The binder covers a surface near the N-terminus of a HicB family antitoxin from Lactobacillaceae. This surface consists of an exposed β-strand and the neighbouring helices, with a band of hydrophobic side chains between them. The binder, a 63-residue miniprotein, lays a strand of its own along the target's strand and rests its helices against that band.

Target sequence: MVERLPKASFSVELDEPLYQLLLNKVNQEGRSVNDYINQLLNNNLQVEQSFEQRNLIGRRLTLKDIDPKSGLVQLLGNYYRYTLSGAVNVLAEQEYVVTQVEGNLLTIAAVVK

Starting binder sequence: SNTYRASKAQPEYLKALLEKSLSIPPSKGEKKYVLELDLEMSEEQIKRLEELAEEHEREVKNQ

A model of the two together, with the target as the first chain:
């Protein structure tokens, strides 16, 4: 009927210094431990169908990579649609970073100095 | 709720990733904490984790 097993259970033993640093990190970022570990694994467990995700999140974009007229960005030899996080228009002197990938759609946000 | 059998390689690999991510060298603490994780992973991701964990274990031995 329904055949889905998307869950995996792990028990990991951590020394106290590592455990405390993990807690401090997730607390500072406002995240759960599960979210932190999921992201860490996603970044390191690259599967073939998520090849673009592996290479895209964290990439920086400038005006030369972005075409507002077409609504496309060019990264690593491919074209993707994009949406801006927190802005309406792409600015010429602004760097952007890919924060999320959903299929062929990138979410980009301005890099703040 | 657990439906697959993990080896020792997976927890050691994950610990190594955490040490690297948090910029801390391996250390010996007196107190141990067991972190129990329920993660949403595809079967493909689980297999990839097994492969990487085994490669990591082999690389550690080859030092």
């Amino acid at each position: 009927m329904v055949e889905r097993l998307p869950k995996a259970s792990f028990s990991v033993e951590l020394d106290e210094p590592l455990y405390q640093l993990l807690l401090n990190k997730v607390n500072q970022e406002g995240r759960s431990v599960n979210d932190y570990i999921n992201q860490l694994l996603n970044n390191n467990l690259q599967v073939e169908q998520s090849f673009e995700q592996r290479n895209l999140i964290g990439r920086r974009l400038t005006l030369k990579d972005i075409d507002p007229k077409s609504g496309l960005v060019q990264l690593l030899g491919n074209y993707y649609r994009y949406t801006l996080s927190g802005a309406v228009n792409v600015l010429a002197e602004q760097e952007y970073v890919v924060t999320q990938v959903e299929g062929n759609l990138l979410t980009i946000a301005a890099v703040v100095k | 709720s657990n439906t697959y059998r993990a080896s020792k390689a997976q927890p050691e690999y994950l610990k190594a990733l955490l040490e690297k991510s948090l910029s801390i060298p391996p250390s010996k603490g007196e107190k141990k904490y067991v972190l129990e994780l329920d993660l949403e992973m595809s079967e493909e991701q689980i297999k990839r984790l097994e492969e990487l964990a085994e490669e990591h274990e082999r690389e550690v031995k080859n030092q």

All structures and binding outcomes here are computational estimates, and none has been measured. Each candidate is made from the best design so far, called the reference, and compared with it. Mutations are always in the binder.

## Candidate 1: position 15 in the first helix

Q: Is the K15->V variant predicted to be a poorer binder than the reference?

A: No, it is predicted to be a better one. Lysine and valine both only graze the target around V12, L14 and L18, so direct contacts explain little. The pairing shifts nearby, however: binder K31 loses its backbone hydrogen bond to target E16, while binder K32 gains one to target L14 and gives up a salt bridge to target D15. A compact side chain may let this stretch settle differently. K15->V is carried forward.

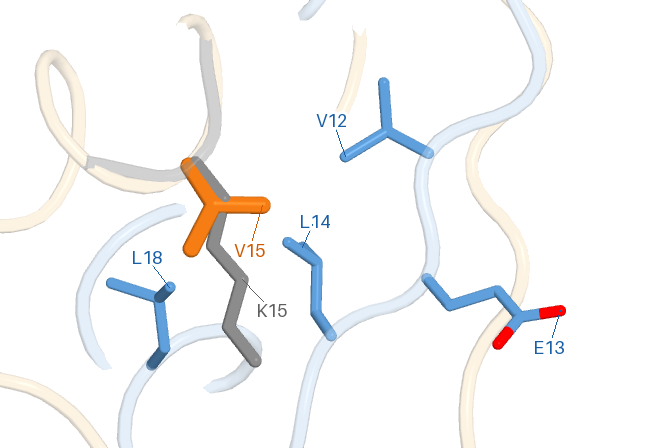
K15->V near target V12, E13, L14 and L18, with the old binder laid onto the new pose, the old side chain gray, the new one orange and target residues blue. Each close-up shows one of several predicted models, with close polar atoms joined by dashes; only those that persist from model to model count as bonds in the text.

## Candidate 2: positions 15 and 36

Q: Could V15->Y + E36->T give the binder a tighter modelled hold?

A: No, the modelled hold is looser. Tyrosine packs against target L14 and L18 and hydrogen-bonds to target D15. On the binder's second strand, though, the shorter threonine loses the hydrogen bond and packing that E36 has with target S11. Either mutation could be responsible, and the tyrosine's added contacts do not make the pair worthwhile.

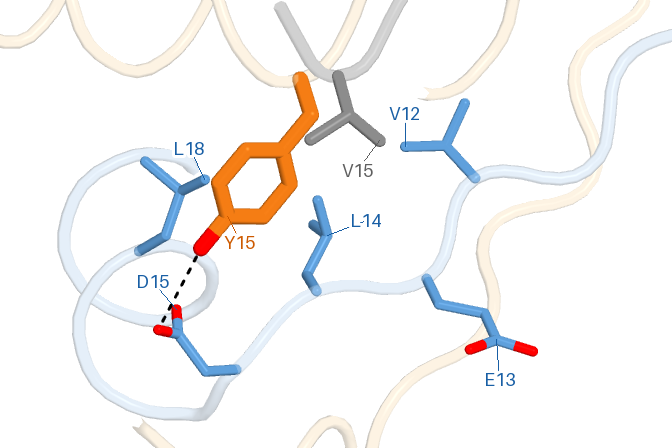
V15->Y beside target L14, D15 and L18.

## Candidate 3: positions 13 and 17

Q: With Y13->D + L17->K, would you expect a stronger or weaker binder?

A: Much weaker, by prediction, and the complex cannot be modelled with confidence. In the reference, binder Y13 only brushes target N44, while binder L17 lies against target L40 and N44. Putting a charge against the hydrophobic L40 is a plausible cause, although aspartate, a poor helix former, may also unsettle the first helix.

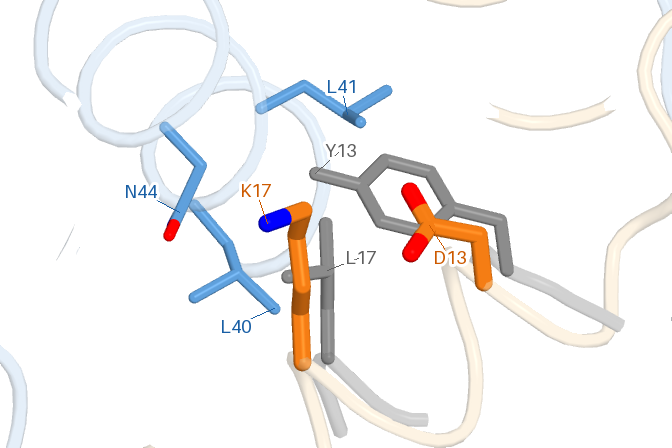
Y13->D + L17->K laid onto the earlier design's pose, near target L40, L41 and N44.

## Candidate 4: position 11

Q: Does P11->A compromise predicted recognition of the target?

A: No, predicted recognition improves. Neither residue does more than skim target S11 and V12. The gains appear closer to the binder's N-terminus, where N2 and A6 form backbone hydrogen bonds with target K7 and S9, although binder Q10 and E40 lose some packing. Removing the rigid proline from the first helix may free the preceding segment to pair with the target's strand. P11->A joins the reference.

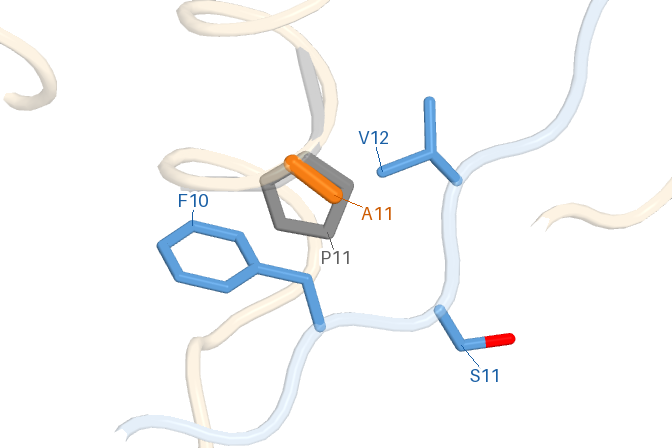
P11->A beside target F10, S11 and V12.

## Candidate 5: position 31 in the loop

Q: What happens to computed affinity when K31->M is introduced?

A: Computed affinity falls. Binder K31 packs against target E13 and L14, whereas methionine makes a backbone hydrogen bond to target E16 instead. Binder K32 loses its backbone bond to target L14 and moves its salt bridge from target E16 to D15. This largely undoes the shift seen with K15->V, suggesting that the newer arrangement is the more favorable one.

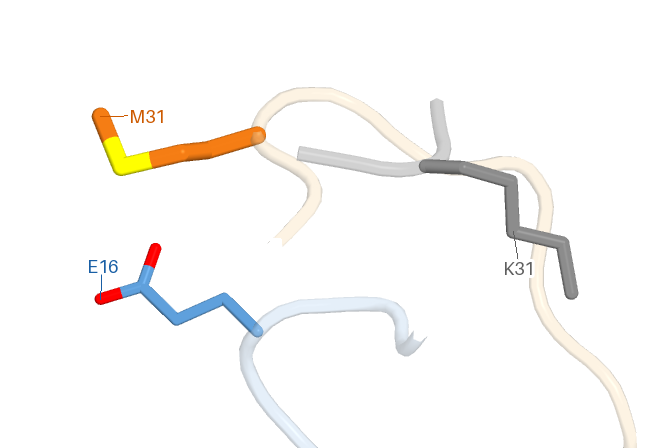
K31->M near target E16, with the old binder laid onto the new pose.

## Candidate 6: positions 38 and 39

Q: Will the target be bound less tightly in the model after D38->E + L39->F?

A: No, more tightly in the model. Phenylalanine keeps the leucine's backbone bond to target A8 and its packing on target F10, N34 and I37, and also reaches target N38 and L41. Glutamate gives up the aspartate's hydrogen bonds to target S9 and N34 and rests against target K7. Fuller packing by the aromatic ring is an attractive explanation, but neither mutation is tested alone. Both are kept.

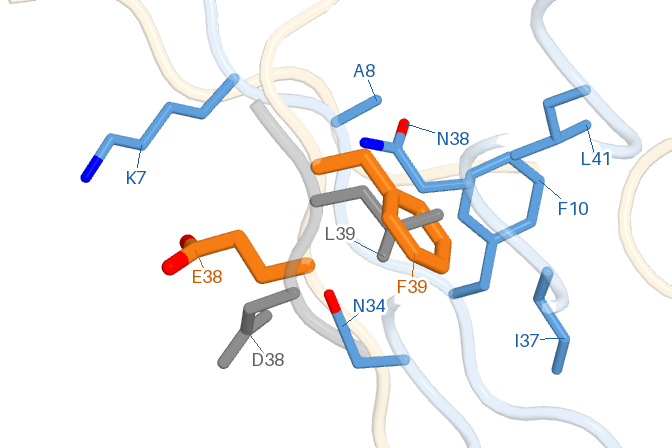
D38->E + L39->F among target K7, F10, N34, I37, N38 and L41.

## Candidate 7: position 6

Q: Is the A6->L variant expected to bind more poorly than the reference?

A: Yes, it is expected to bind far more poorly. Alanine both packs on target F10 and makes a backbone hydrogen bond to target S9. Leucine keeps the packing but loses the bond, and binder L49 loses its own contact with target F10. The space probably suits only a small side chain, with extra bulk displacing the backbone and its neighbours.

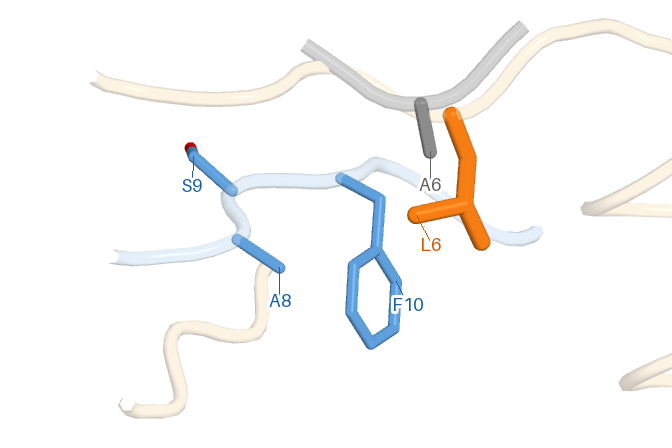
A6->L beside target A8, S9 and F10.

## Candidate 8: positions 18 and 31

Q: Could L18->I + K31->P tighten the predicted hold on the target?

A: No, the predicted hold stays similar. Binder L18 packs against target Y36, I37 and L40, of which isoleucine retains only I37. Proline keeps the lysine's contact with target E13 but not with target L14. New contacts, including binder V15 against target L14 and a backbone bond from binder G29 to target D15, may offset these losses. The reference is unchanged.

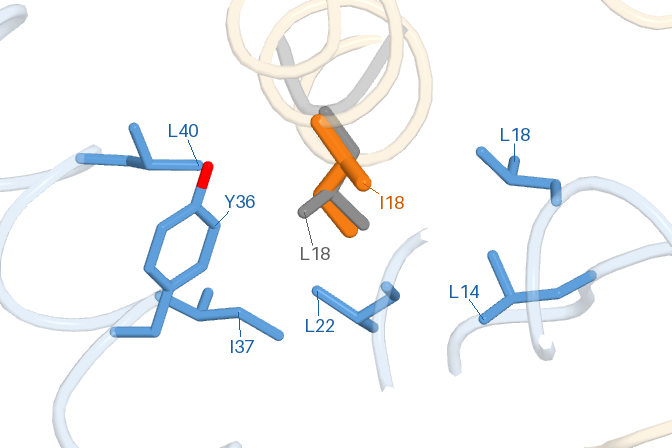
L18->I near target Y36, I37 and L40.

## Candidate 9: positions 5 and 14

Q: If R5->L + L14->F were made, would the modelled binder be stronger or weaker?

A: The modelled binder is far weaker. Position 5, in the first strand, hardly touches target S9 with either residue. Binder L14, by contrast, sits among target F10, V12, I37 and L41. Phenylalanine loses F10, and binder L18 comes away from target Y36 and I37. The ring is probably too bulky here, though a contribution from R5->L cannot be excluded.

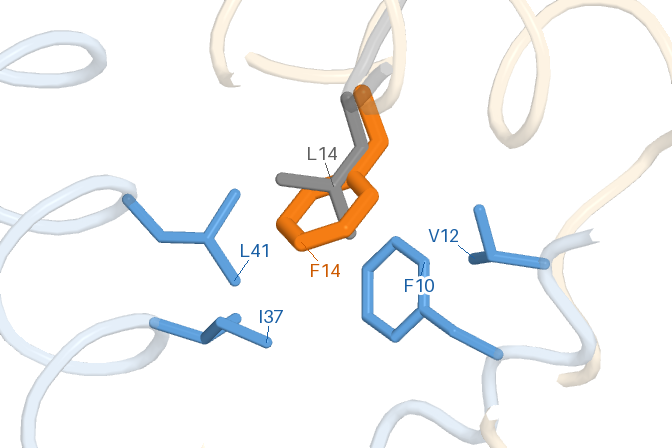
L14->F among target F10, V12, I37 and L41.

## Candidate 10: positions 4 and 6

Q: Does Y4->F + A6->W compromise computed recognition of the target?

A: Yes, computed recognition suffers badly. Phenylalanine preserves the tyrosine's backbone bonds to target K7 and S9 and its packing on target A8. Tryptophan stays on target F10 and reaches target L41, but loses the alanine's backbone bond to target S9, while binder E36 lets go of target S11. The resemblance to A6->L points to bulk at position 6 as the likely cause.

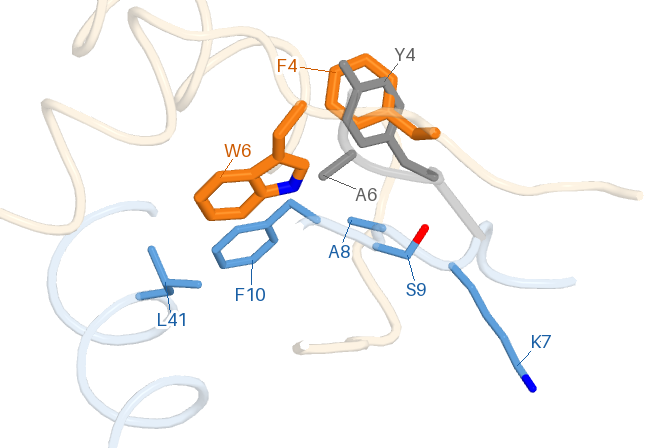
Y4->F + A6->W along target K7, A8, S9, F10 and L41.

## Candidate 11: positions 14 and 19

Q: What happens to predicted affinity with L14->V + E19->D?

A: Predicted affinity falls sharply. Valine still touches target F10 and V12 but no longer reaches target I37 and L41. Aspartate all but loses the glutamate's packing on target L18, and binder K32 loses its backbone bond to target L14. Both mutations shorten side chains, so the blame is uncertain. Taken with L14->F, this suggests that binder position 14 needs something of leucine's size.

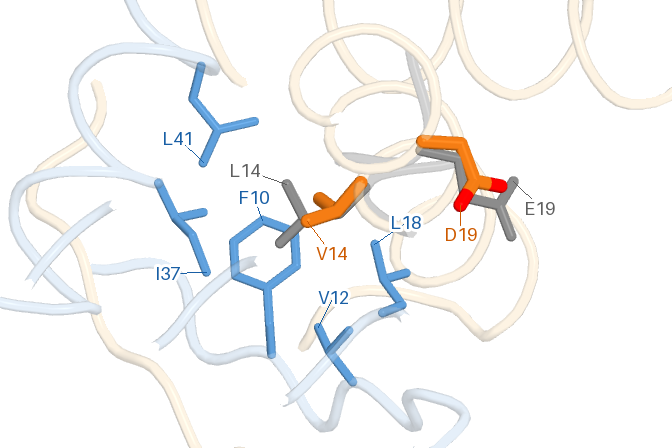
L14->V + E19->D near target F10, V12, L18, I37 and L41.

## Candidate 12: positions 2 and 48

Q: Is the target expected to be bound less tightly after N2->H + R48->L?

A: No, about equally tightly, as far as the prediction goes. Histidine loses the asparagine's backbone bond to target K7 and finds no stable partner. In the second helix, leucine keeps the arginine's contact with target L45 and adds target V47 and S50, while binder E51 gains a salt bridge to target R54. These effects may cancel, or these outer sites may matter little. Neither mutation is kept.

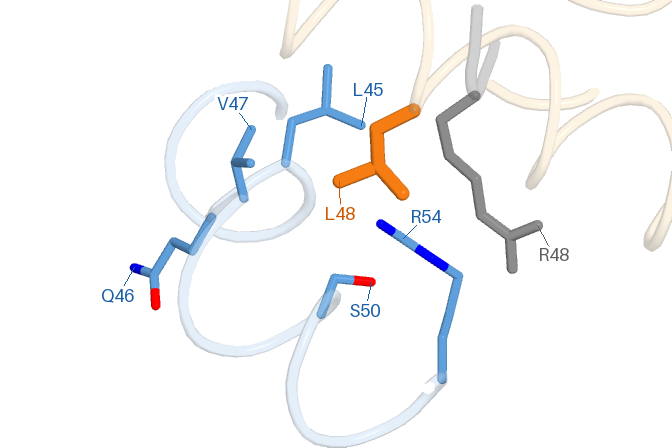
R48->L near target L45, V47, S50 and R54.

## Candidate 13: position 49

Q: Is the L49->K variant a poorer predicted binder than the reference?

A: Yes, a far poorer one by prediction, with no reliable bound structure. In the reference, binder L49 packs against target F10 and L45. Lysine would bring a charge between these hydrophobic groups, where shedding its surrounding water is likely to be costly. Because this mutation is made alone, the loss can be assigned to position 49.

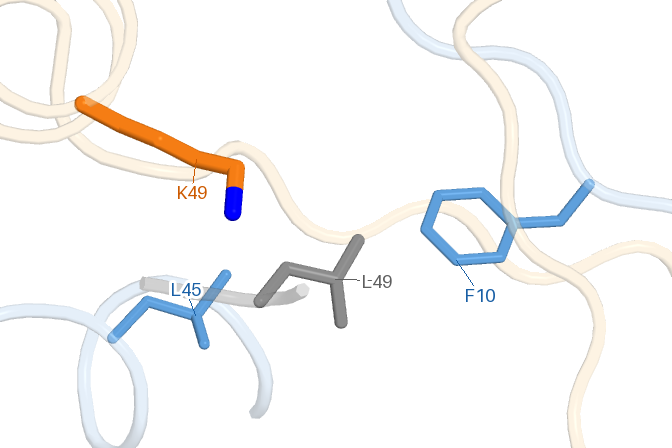
L49->K laid onto the earlier design's pose, beside target F10 and L45.

## Candidate 14: positions 29 and 40

Q: Could G29->L + E40->P give a tighter computed hold on the target?

A: Yes, the computed hold is tighter. Glycine in the binder's loop scarcely meets target D15, whereas leucine packs against both D15 and P17 of the target. At the end of the second strand, proline trades the glutamate's packing on target L5 and K7 for glancing contacts, and binder M41 gains target L45. New loop packing, a stiffer backbone or both could account for the gain. The pair enters the reference.

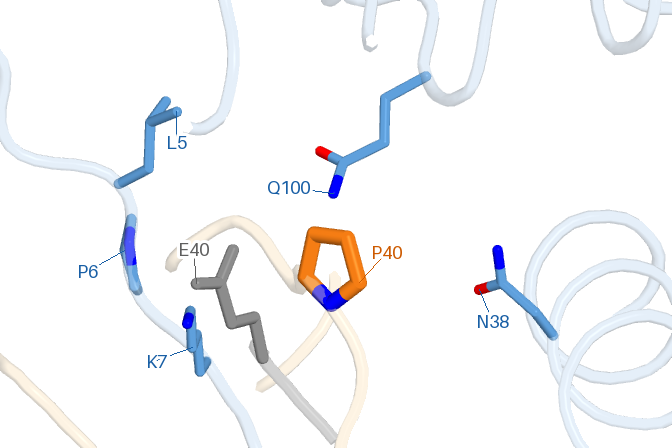
E40->P near target L5, P6, K7 and N38.

## Candidate 15: positions 33 and 38

Q: Would Y33->R + E38->K make a stronger or weaker predicted binder?

A: Weaker, according to the prediction. Arginine keeps the tyrosine's backbone bond to target L14 and its contact with target Y19, and replaces its hydrogen bond and packing on target E16 with a salt bridge. Lysine at position 38 leaves target K7 for target S9, possibly because like charges repel. An exposed salt bridge may be too little to repay the loss of the ring and of the acidic partner for target K7.

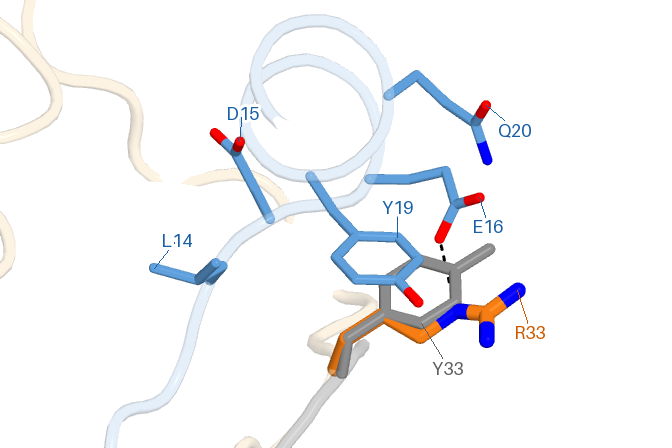
Y33->R beside target L14, E16 and Y19.

## Candidate 16: position 5

Q: Does R5->Y compromise modelled recognition of the target?

A: No, modelled recognition is essentially unaffected. Arginine only brushes target S9, and tyrosine packs against it. A ring resting on a small polar residue probably adds little, and the reference stays as it is.

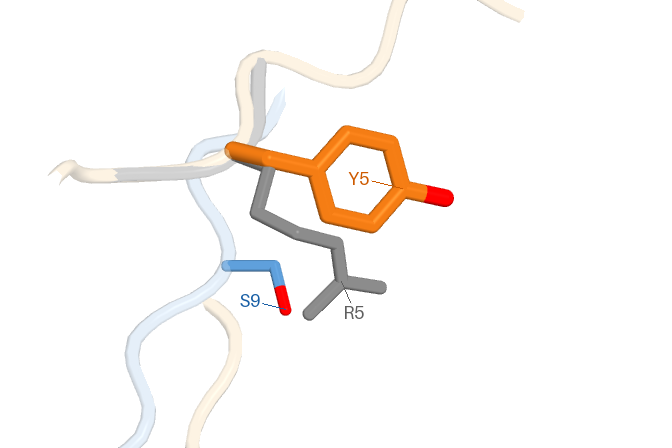
R5->Y beside target S9, with the old binder laid onto the new pose.

## What this target wants

The best design is candidate 14, which carries P11->A + K15->V + G29->L + D38->E + L39->F + E40->P. It is predicted to bind far better than the starting design, and its interface is modelled with confidence.

Final binder sequence: SNTYRASKAQAEYLVALLEKSLSIPPSKLEKKYVLELEFPMSEEQIKRLEELAEEHEREVKNQ

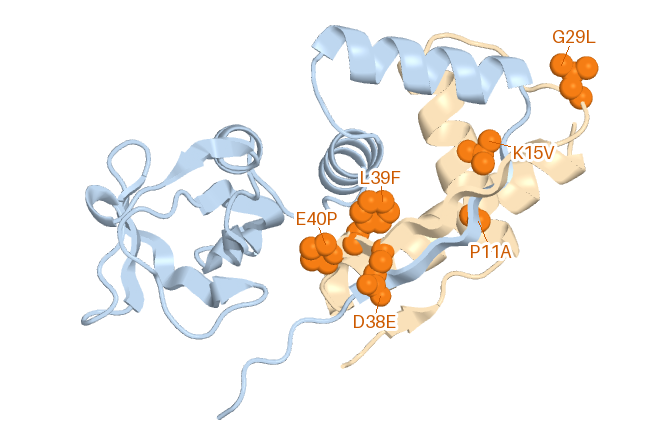
The whole final complex, with the target pale blue, the binder pale orange and side chains that differ from the start as orange spheres.

The predictions favor a binder that pairs backbone to backbone with the target's strand in two places. Binder N2, Y4 and A6 bond to target K7 and S9, while binder K32, Y33, L35, L37, F39 and M41 run along target P6 to L14. Alanine at binder position 6, alanine rather than proline at 11, and valine at 15 appear to support this pairing.

The predictions also favor well-fitted hydrophobic side chains over target F10, V12, I37, L40, L41 and L45. Leucine suits binder positions 14, 17 and 49, and position 18 tolerates leucine or isoleucine. Phenylalanine at 39, leucine at 29 and proline at 40 belong to improving pairs, so their separate worth is unknown. Around the edge, the favored design keeps K31, Y33, E36 and E38, although only K31 is tested alone.

The changes to avoid, on these predictions, are bulk at binder position 6 and a positive charge at 49, and probably also a charge at 17 or a larger or smaller side chain at 14. Extra contacts at peripheral positions such as 5 and 48 bring no clear predicted gain.